# Fitting a nanobody to a mixed polar and nonpolar site on a methyltransferase

How should a binder cover a surface where charged and oily groups sit side by side? This site, on a SAM-dependent methyltransferase from Propionibacteriaceae, presents glutamate, arginine and histidine on a helix, with tryptophan, leucine and more acidic residues in nearby loops. Burying nonpolar atoms is generally favorable, but taking water away from a charge has a cost that a partner must repay.

The target sequence is: MSAQRAAAQCWQAIAAVLTGERPEPPARPDWRADSVADWLVSLGWDRQALGERRRHCQQERLVWPDRLPDDLASGLEFARYSALLAEVRRLLGVDGLPSAIHHGPRIIGPAEERLLREVPPHSVQS

The starting nanobody is: QVQLVESGGGLVQPGRSLRLSCAASGYLIRLFLMAWYRQAPGKQRELVASITARGKTTYADSVKGRFTISRDNGKNTVYLQMNSLKPEDTAVYYCNVGLRDYWGQGTQVTVSS

Predicted structure:
């Protein structure tokens, strides 16, 4: 098992709860929210598409974000996943309410704060 | 009101074709993965085909090359084209939105020699 497998599982988990799909992550996934956001955009899930999905679910009283599938939840690094998911949602304009865990096991971490300060929103650098 | 209505089933001879339709209301299907499942008497429900919001398709091995899932976003409708039907394809076919626990009445397909 490698650090790349842990990151890939996290990327898939984020895609699953935001889009209901399980696309294959890139060969070398990292832990940067802008990398995940760029990947989702490349799959057609940009700010407008995700915003439309969220609004539609709200209007029709459908659950969103989707439930995390059990196989993706197994062994998931939940603190890193939660921080990364929160930042991806912010970058893609679909934040607002905490996704799963309100403030119990994790609040904003140093990596998330550093990311907000230092990585430009539309970075072409992965 | 969210609703999925399956149609197009029937009794057909082996080797023939059927086209199933799933008309959706309340779901804007272009925003969701859509799927067809089937359940034969005494068996577990199984995934037959799925299509992502971007149009990527997936098929069960038993139907690959014979079945085609497609969508018409303008009609908010998903289709399952079933060619070269076999008796083992006999089942009730259900439309589903992204593995959510929402199931309609289904449509019966019977392939009889």
């Amino acid at each position: 098992m490698s650090a790349q497998r842990a990151a890939a599982q996290c990327w898939q988990a984020i895609a699953a709860v935001l889009t209901g799909e399980r696309p294959e992550p890139p060969a070398r996934p990292d832990w940067r929210a802008d990398s995940v956001a760029d990947w989702l955009v490349s799959l057609g899930w940009d700010r407008q598409a995700l915003g439309e999905r969220r609004r539609h679910c709200q209007q029709e009283r459908l659950v969103w974000p989707d439930r995390l599938p059990d196989d993706l939840a197994s062994g998931l690094e939940f603190a890193r996943y939660s921080a990364l998911l929160a930042e991806v949602r912010r970058l893609l304009g679909v934040d607002g309410l905490p996704s799963a865990i309100h403030h119990g096991p994790r609040i904003i971490g140093p990596a998330e704060e550093r990311l907000l300060r230092e990585v430009p929103p539309h970075s072409v650098q992965s | 009101q969210v609703q999925l209505v399956e149609s197009g089933g029937g009794l057909v001879q082996p080797g023939r074709s059927l086209r199933l339709s799933c008309a959706a209301s309340g779901y804007l299907i272009r925003l969701f993965l859509m799927a067809w499942y089937r359940q034969a008497p005494g068996k577990q429900r199984e995934l037959v085909a799925s299509i992502t919001a971007r149009g990527k398709t997936t098929y069960a091995d038993s139907v690959k090359g014979r079945f085609t899932i497609s969508r018409d976003n303008g009609k908010n409708t998903v289709y399952l084209q079933m060619n070269s039907l076999k008796p083992e394809d006999t089942a009730v076919y259900y439309c589903n939105v992204g593995l959510r626990d929402y199931w309609g009445q289904g449509t019966q397909v019977t392939v009889s020699s």

Every structure and binding outcome here comes from prediction, and nothing has been measured. Residues are numbered sequentially along each chain, without an antibody numbering scheme. All mutations are in the nanobody, and each mutant is made from and compared with the incumbent, the best design so far.

## The CDR2 turn and the CDR1 face

A53P, in CDR2, is predicted to be severely damaging. The original alanine rests against target W45 while its backbone hydrogen-bonds to target E21. With proline, the nanobody cannot be placed reliably. Proline has no amide hydrogen and restricts the backbone, so it plausibly disrupts that bond or the shape of the turn.

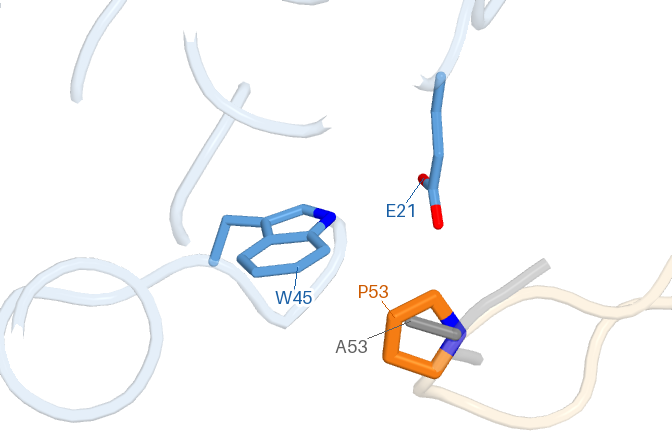
A53P beside target E21 and W45, with the old side chain in gray, the new one in orange and target residues in blue. Throughout, dashed lines are the polar contacts of just the one model drawn; the discussion ignores those that don't recur across predictions.

The CDR1 mutant Y27L/L31V ranks worse. Binder Y27 lies against target L62, whereas leucine only grazes target H56 and L62. At position 31, valine keeps the contact with target E52 and the backbone hydrogen bond to target R53, but packs against R53 in place of H56. Binder R54 and Y102 gain contacts with target G44 and L62, respectively. These apparently fail to offset the altered CDR1 packing, though neither mutation can be blamed alone.

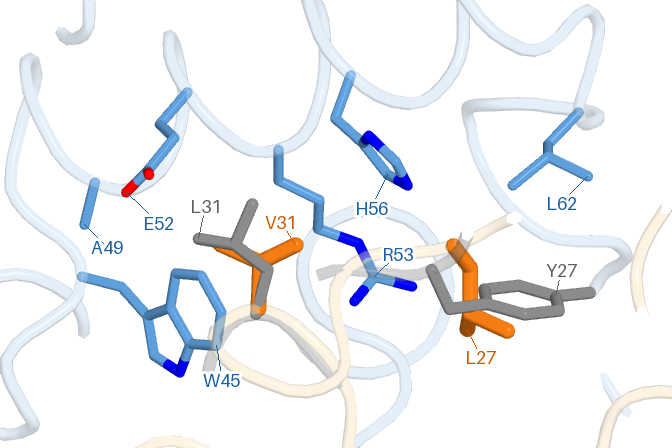
Y27L/L31V with target E52, R53, H56 and L62.

F32Y/L33E is expected to reduce affinity sharply. Binder F32 nestles among R53, H56 and C57 of the target helix, and tyrosine loses the C57 contact. Glutamate at position 33 still touches target E21, as leucine does, but now sets one acid beside another. Either the added hydroxyl or charge repulsion could be responsible.

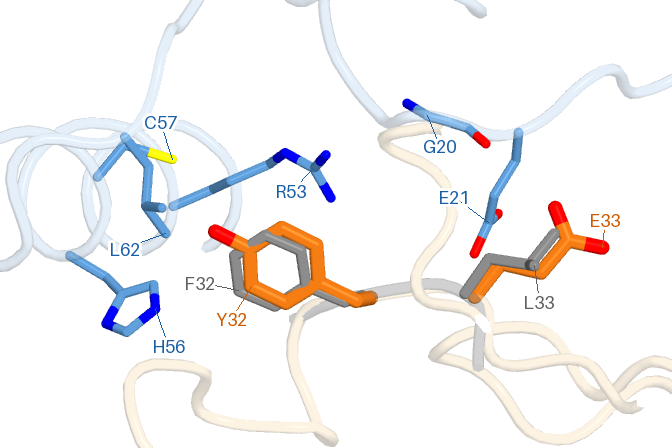
F32Y/L33E with target E21, R53, H56 and C57.

## CDR3, CDR2 and the target's loops

With R100L in CDR3, the nanobody is predicted to bind much more weakly. The arginine forms a salt bridge with target D66 and a hydrogen bond to the backbone of target V63. Leucine finds no lasting partner, and the nanobody shifts. Those polar bonds seem to be worth more than any relief from removing a positive charge near target R53.

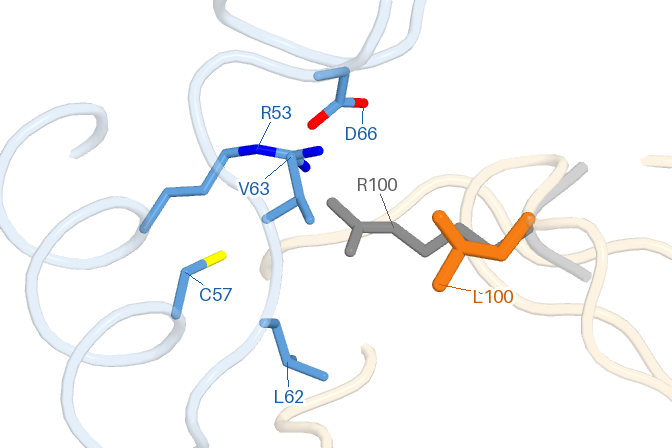
R100L with target R53, V63 and D66.

A53L ranks far worse than the incumbent. Leucine still reaches target W45, but the backbone hydrogen bond to target E21 disappears. A likely reading is that the longer side chain holds the CDR2 backbone away from its partner.

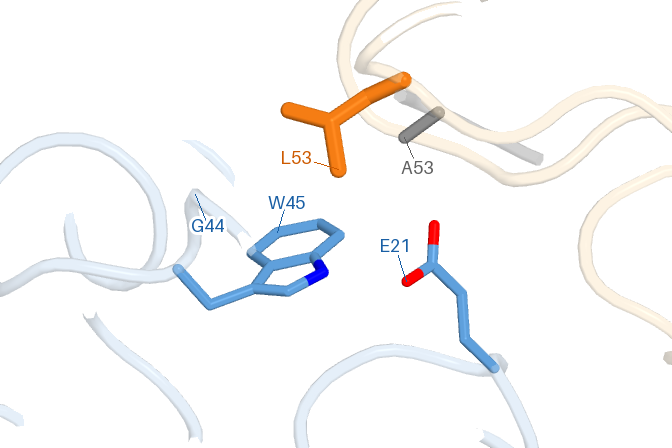
A53L with target E21, G44 and W45.

## CDR1 along the target helix

L28A/F32L is predicted to be highly damaging. In the incumbent, binder L28 meets target H56 through both packing and a backbone hydrogen bond, while the F32 ring covers target R53, H56 and C57. The mutant yields no dependable complex. Both mutations remove nonpolar surface around the same histidine, which may leave CDR1 poorly supported.

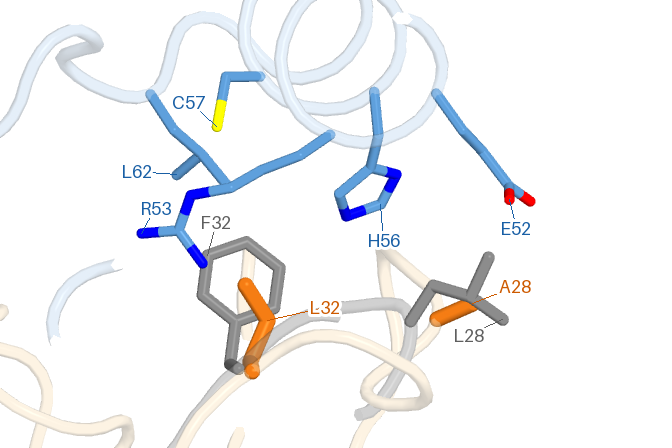
L28A/F32L laid onto the incumbent's pose, near target R53, H56 and C57.

For L31M/L33F, a large reduction in affinity is expected. The original L31 sits against target E52 and H56, and L33 against target E21. Both replacements are hydrophobic, yet the mutant's position on the target is uncertain. Shape may matter here, but there are no trustworthy new contacts to show what goes amiss.

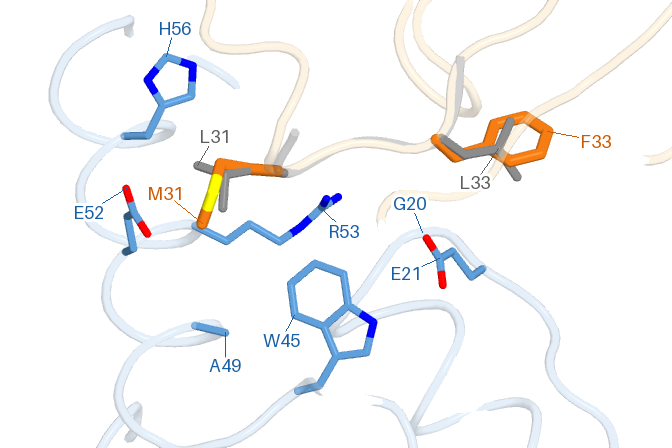
L31M/L33F superimposed on the incumbent's pose, with target E21, E52, R53 and H56.

G26I/F32E ranks far worse. The glutamate forms a salt bridge with target R53 and a hydrogen bond to target H56, while isoleucine replaces glycine's backbone bond to H56 with packing. The nanobody moves: its L28 lets go of target H56, its Y27 leaves target L62 for E60, and its R100 meets L62. An attractive new charge pair can thus come with a poorer interface overall, although the effects of the two mutations cannot be separated.

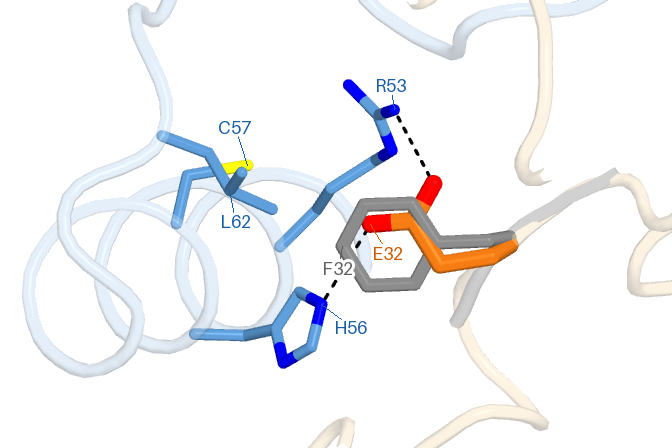
F32E with target R53, H56, C57 and L62, the old binder laid onto the new pose.

The L31R mutant is predicted to bind far more weakly. Leucine here touches target E52 and H56 and bonds through its backbone to target R53. Arginine might seem a natural partner for E52, but no convincing binding arrangement emerges. Repulsion from R53, or the cost of partly burying a charge, could explain this.

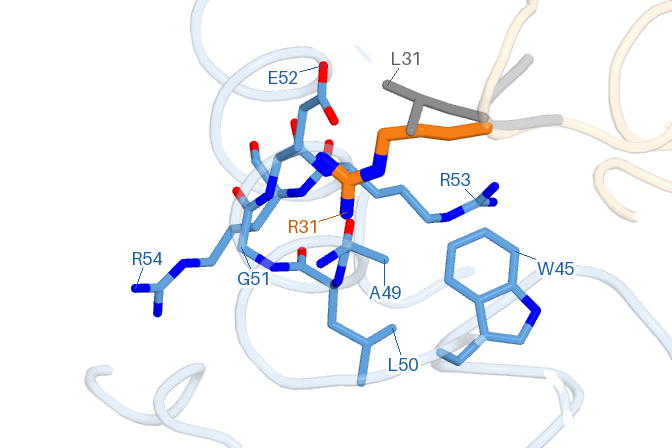
L31R placed on the incumbent's pose, near target W45, A49, E52 and R53.

L31G/R54V is expected to reduce affinity greatly. Glycine removes the side chain that lies on target E52 and H56. Valine replaces a CDR2 arginine that packs against target L43 and hydrogen-bonds to its backbone. The mutant has no well-defined placement, perhaps because CDR1 and CDR2 lose support together.

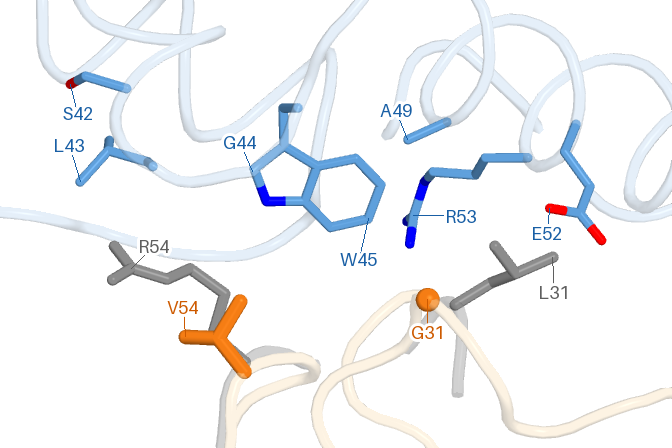
L31G/R54V laid onto the incumbent's pose, with target L43, G44, E52 and R53.

Y27H/L31A is predicted to be very damaging. Smaller side chains replace those that meet target L62 and target E52 and H56, respectively, and the resulting complex is too uncertain to read. Lost packing is a reasonable guess. The starting nanobody remains the incumbent.

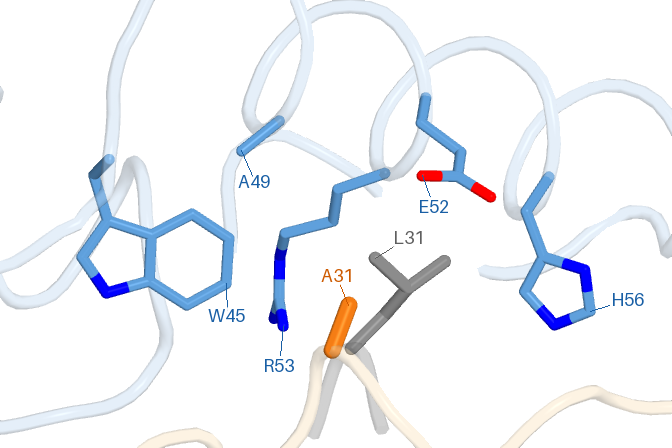
L31A overlaid on the incumbent's pose, with target E52, R53 and H56.

L31Y is predicted to bind more tightly and becomes the incumbent. Tyrosine keeps the contacts with target E52 and H56 and the backbone hydrogen bond to target R53, and it adds packing against R53. A broad ring with a polar edge plausibly suits these long, charged side chains, covering their carbon atoms without adding a charge.

The nanobody also settles differently. Its F32 reaches target L62 and its L99 reaches target A16 and G20, while it gives up the packing of Y27 on target L62 and the salt bridge from R30 to target E52. The benefit may therefore come partly from the new fit as a whole.

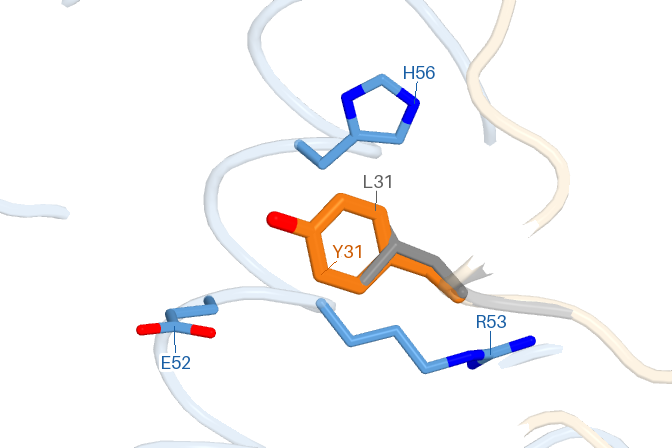
L31Y with target E52, R53 and H56, the old binder laid onto the new pose.

## The flanks of the site

R100W, made on the L31Y background, ranks far worse. Tryptophan lies against target L62 and hydrogen-bonds to target D66, but the salt bridge and the bond to the target V63 backbone are gone. Binder F32 and Y102 also lose contact with L62. The bulky ring may displace its neighbors while offering only a neutral substitute for arginine.

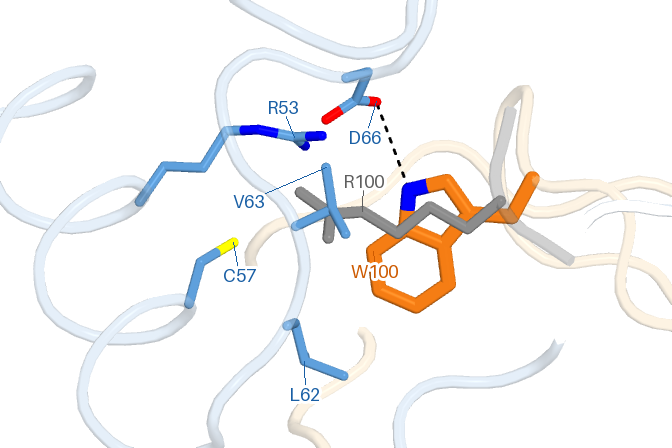
R100W with target L62, V63 and D66.

A53V/L99F is expected to enhance affinity, and both mutations join L31Y in the incumbent. Valine preserves the packing on target W45 and the backbone hydrogen bond to target E21. In CDR3, L99 contacts target A16, G20, R22 and P69, whereas phenylalanine merely brushes G20. The pose changes, and binder R54 loses a hydrogen bond to the backbone of target G44. These contacts do not explain the gain. Valine may fill the space beside W45 more snugly, but neither mutation is tested alone.

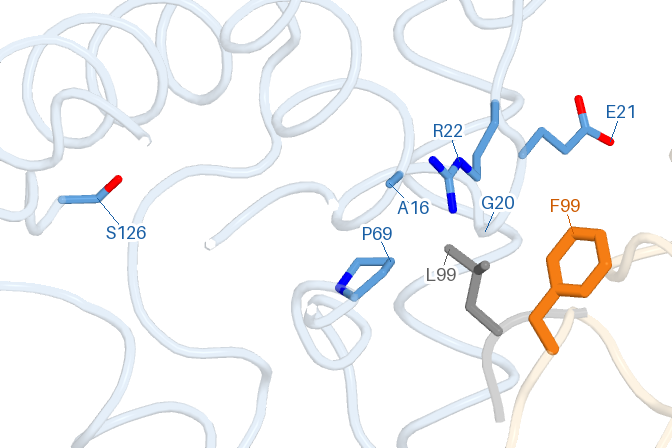
L99F with target A16, G20, R22 and P69.

V53L is predicted to be strongly damaging. Valine's fit against target W45 and E21 gives way to a complex with no reliable geometry. Leucine has now fared badly here on two backgrounds, which suggests that the position has room for a compact branched side chain but little more.

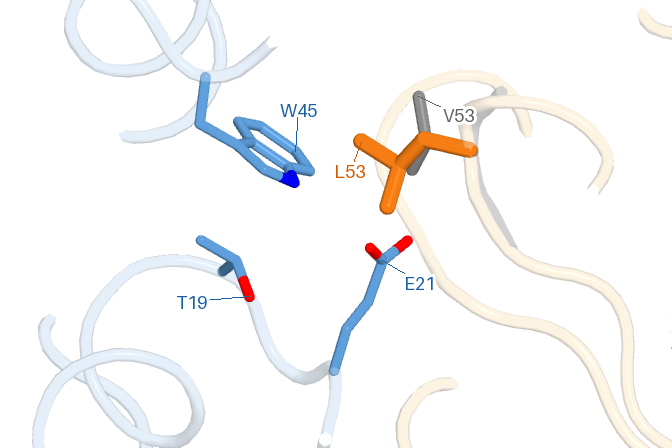
V53L laid onto the incumbent's pose, with target T19, E21 and W45.

## Around target R53, H56 and L62

Y27N/F32Q is predicted to bind much more weakly. Position 27 makes only glancing contact before and after. Glutamine at position 32 hydrogen-bonds to target R53 but gives up the ring's packing against target R53, H56, C57 and L62. As the nanobody shifts, its V2 and R100 meet L62 and its L28 detaches from H56. The contacts point toward F32Q as the larger cost, without isolating it.

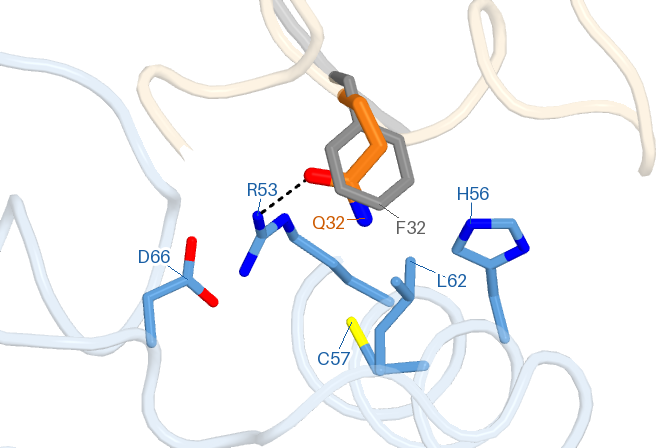
F32Q with target R53, H56, C57 and L62.

G26Y/F32Q ranks far worse than the incumbent. Binder G26 only skims target E60, while F32 is closely engaged with the helix and target L62. No credible docking emerges for the mutant. Loss of the ring is again a likely contributor, and replacing a flexible glycine may also strain CDR1.

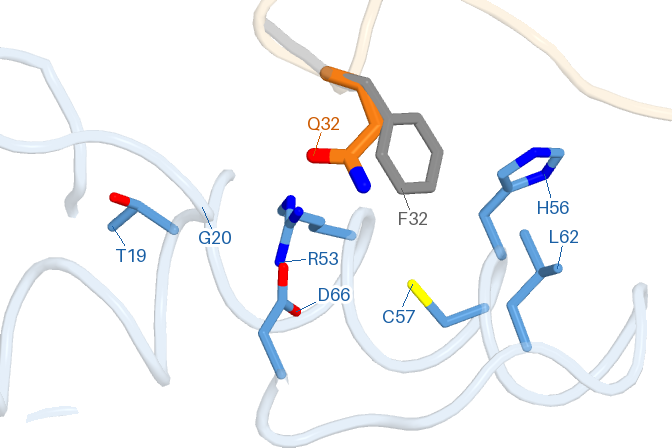
F32Q superimposed on the incumbent's pose, near target R53, H56, C57 and L62.

F32H is expected to reduce affinity substantially. Histidine hydrogen-bonds to target R53 and H56 and still packs against H56, but the packing on target R53, C57 and L62 is lost. The nanobody moves, breaking the backbone bond from its L28 to H56. This single mutation gives the clearest sign that position 32 favors a nonpolar ring over added hydrogen bonds.

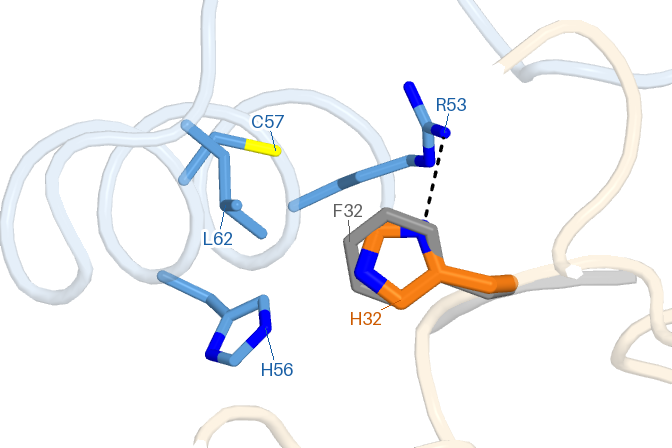
F32H with target R53, H56, C57 and L62.

Y31L/R100Y is predicted to be severely damaging. The restored leucine touches the same target residues as Y31, namely E52, R53 and H56, and keeps the backbone bond. Tyrosine at position 100 hydrogen-bonds to target D66 but lacks the salt bridge and the bond to target V63. In the shifted pose, binder Y27 regains target L62 and binder R30 regains target E52, while binder R54 and Y102 lose their packing on target G44 and L62. Both mutations probably cost something, given the earlier single mutants at these positions.

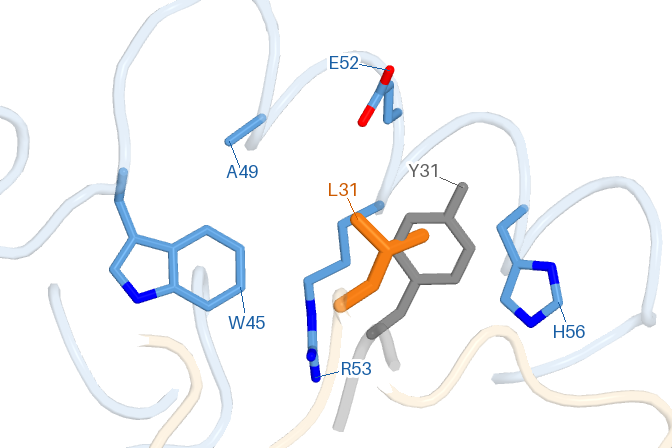
Y31L with target W45, E52, R53 and H56.

## The interface as a whole

The best design is L31Y/A53V/L99F. It ranks far better than the starting nanobody, and its interface is predicted with confidence.

Its sequence is: QVQLVESGGGLVQPGRSLRLSCAASGYLIRYFLMAWYRQAPGKQRELVASITVRGKTTYADSVKGRFTISRDNGKNTVYLQMNSLKPEDTAVYYCNVGFRDYWGQGTQVTVSS

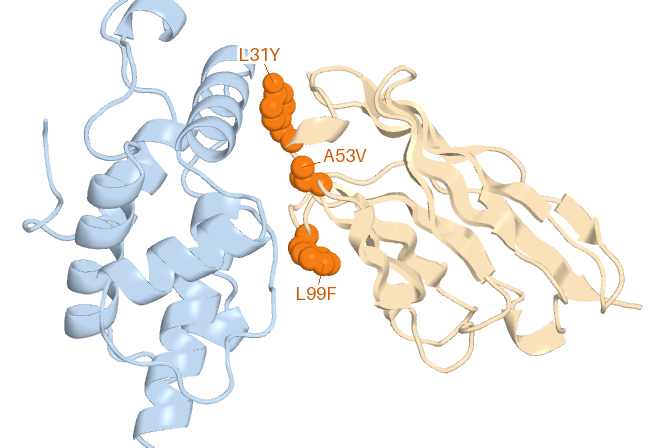
The final complex, with the target in pale blue, the nanobody in pale orange and the side chains that differ from the start as orange spheres.

The predictions favor a binder that covers the target helix with uncharged CDR1 side chains: tyrosine at 31 across target E52, R53 and H56, and phenylalanine at 32 against target R53, H56, C57 and L62. Binder L28 supports them at H56, and binder Y102 at L62. In CDR3, they favor arginine at 100, which engages both target D66 and the backbone of target V63.

In CDR2, position 53 does best with a small nonpolar residue, alanine or valine, that touches target W45 while keeping its backbone bonded to target E21. Binder L33 and T52 also pack against E21, and binder R54 against target G44. Phenylalanine at 99 belongs to the best design, but its own contribution is unknown.

The predictions argue against proline or leucine at 53, arginine at 31, polar replacements at 32, and leucine or aromatic residues at 100. Smaller side chains at 31 and an acid at 33 also look unfavorable, though they appear only in double mutants. On this target, a new hydrogen bond or salt bridge is not expected to repay the loss of aromatic packing against the helix.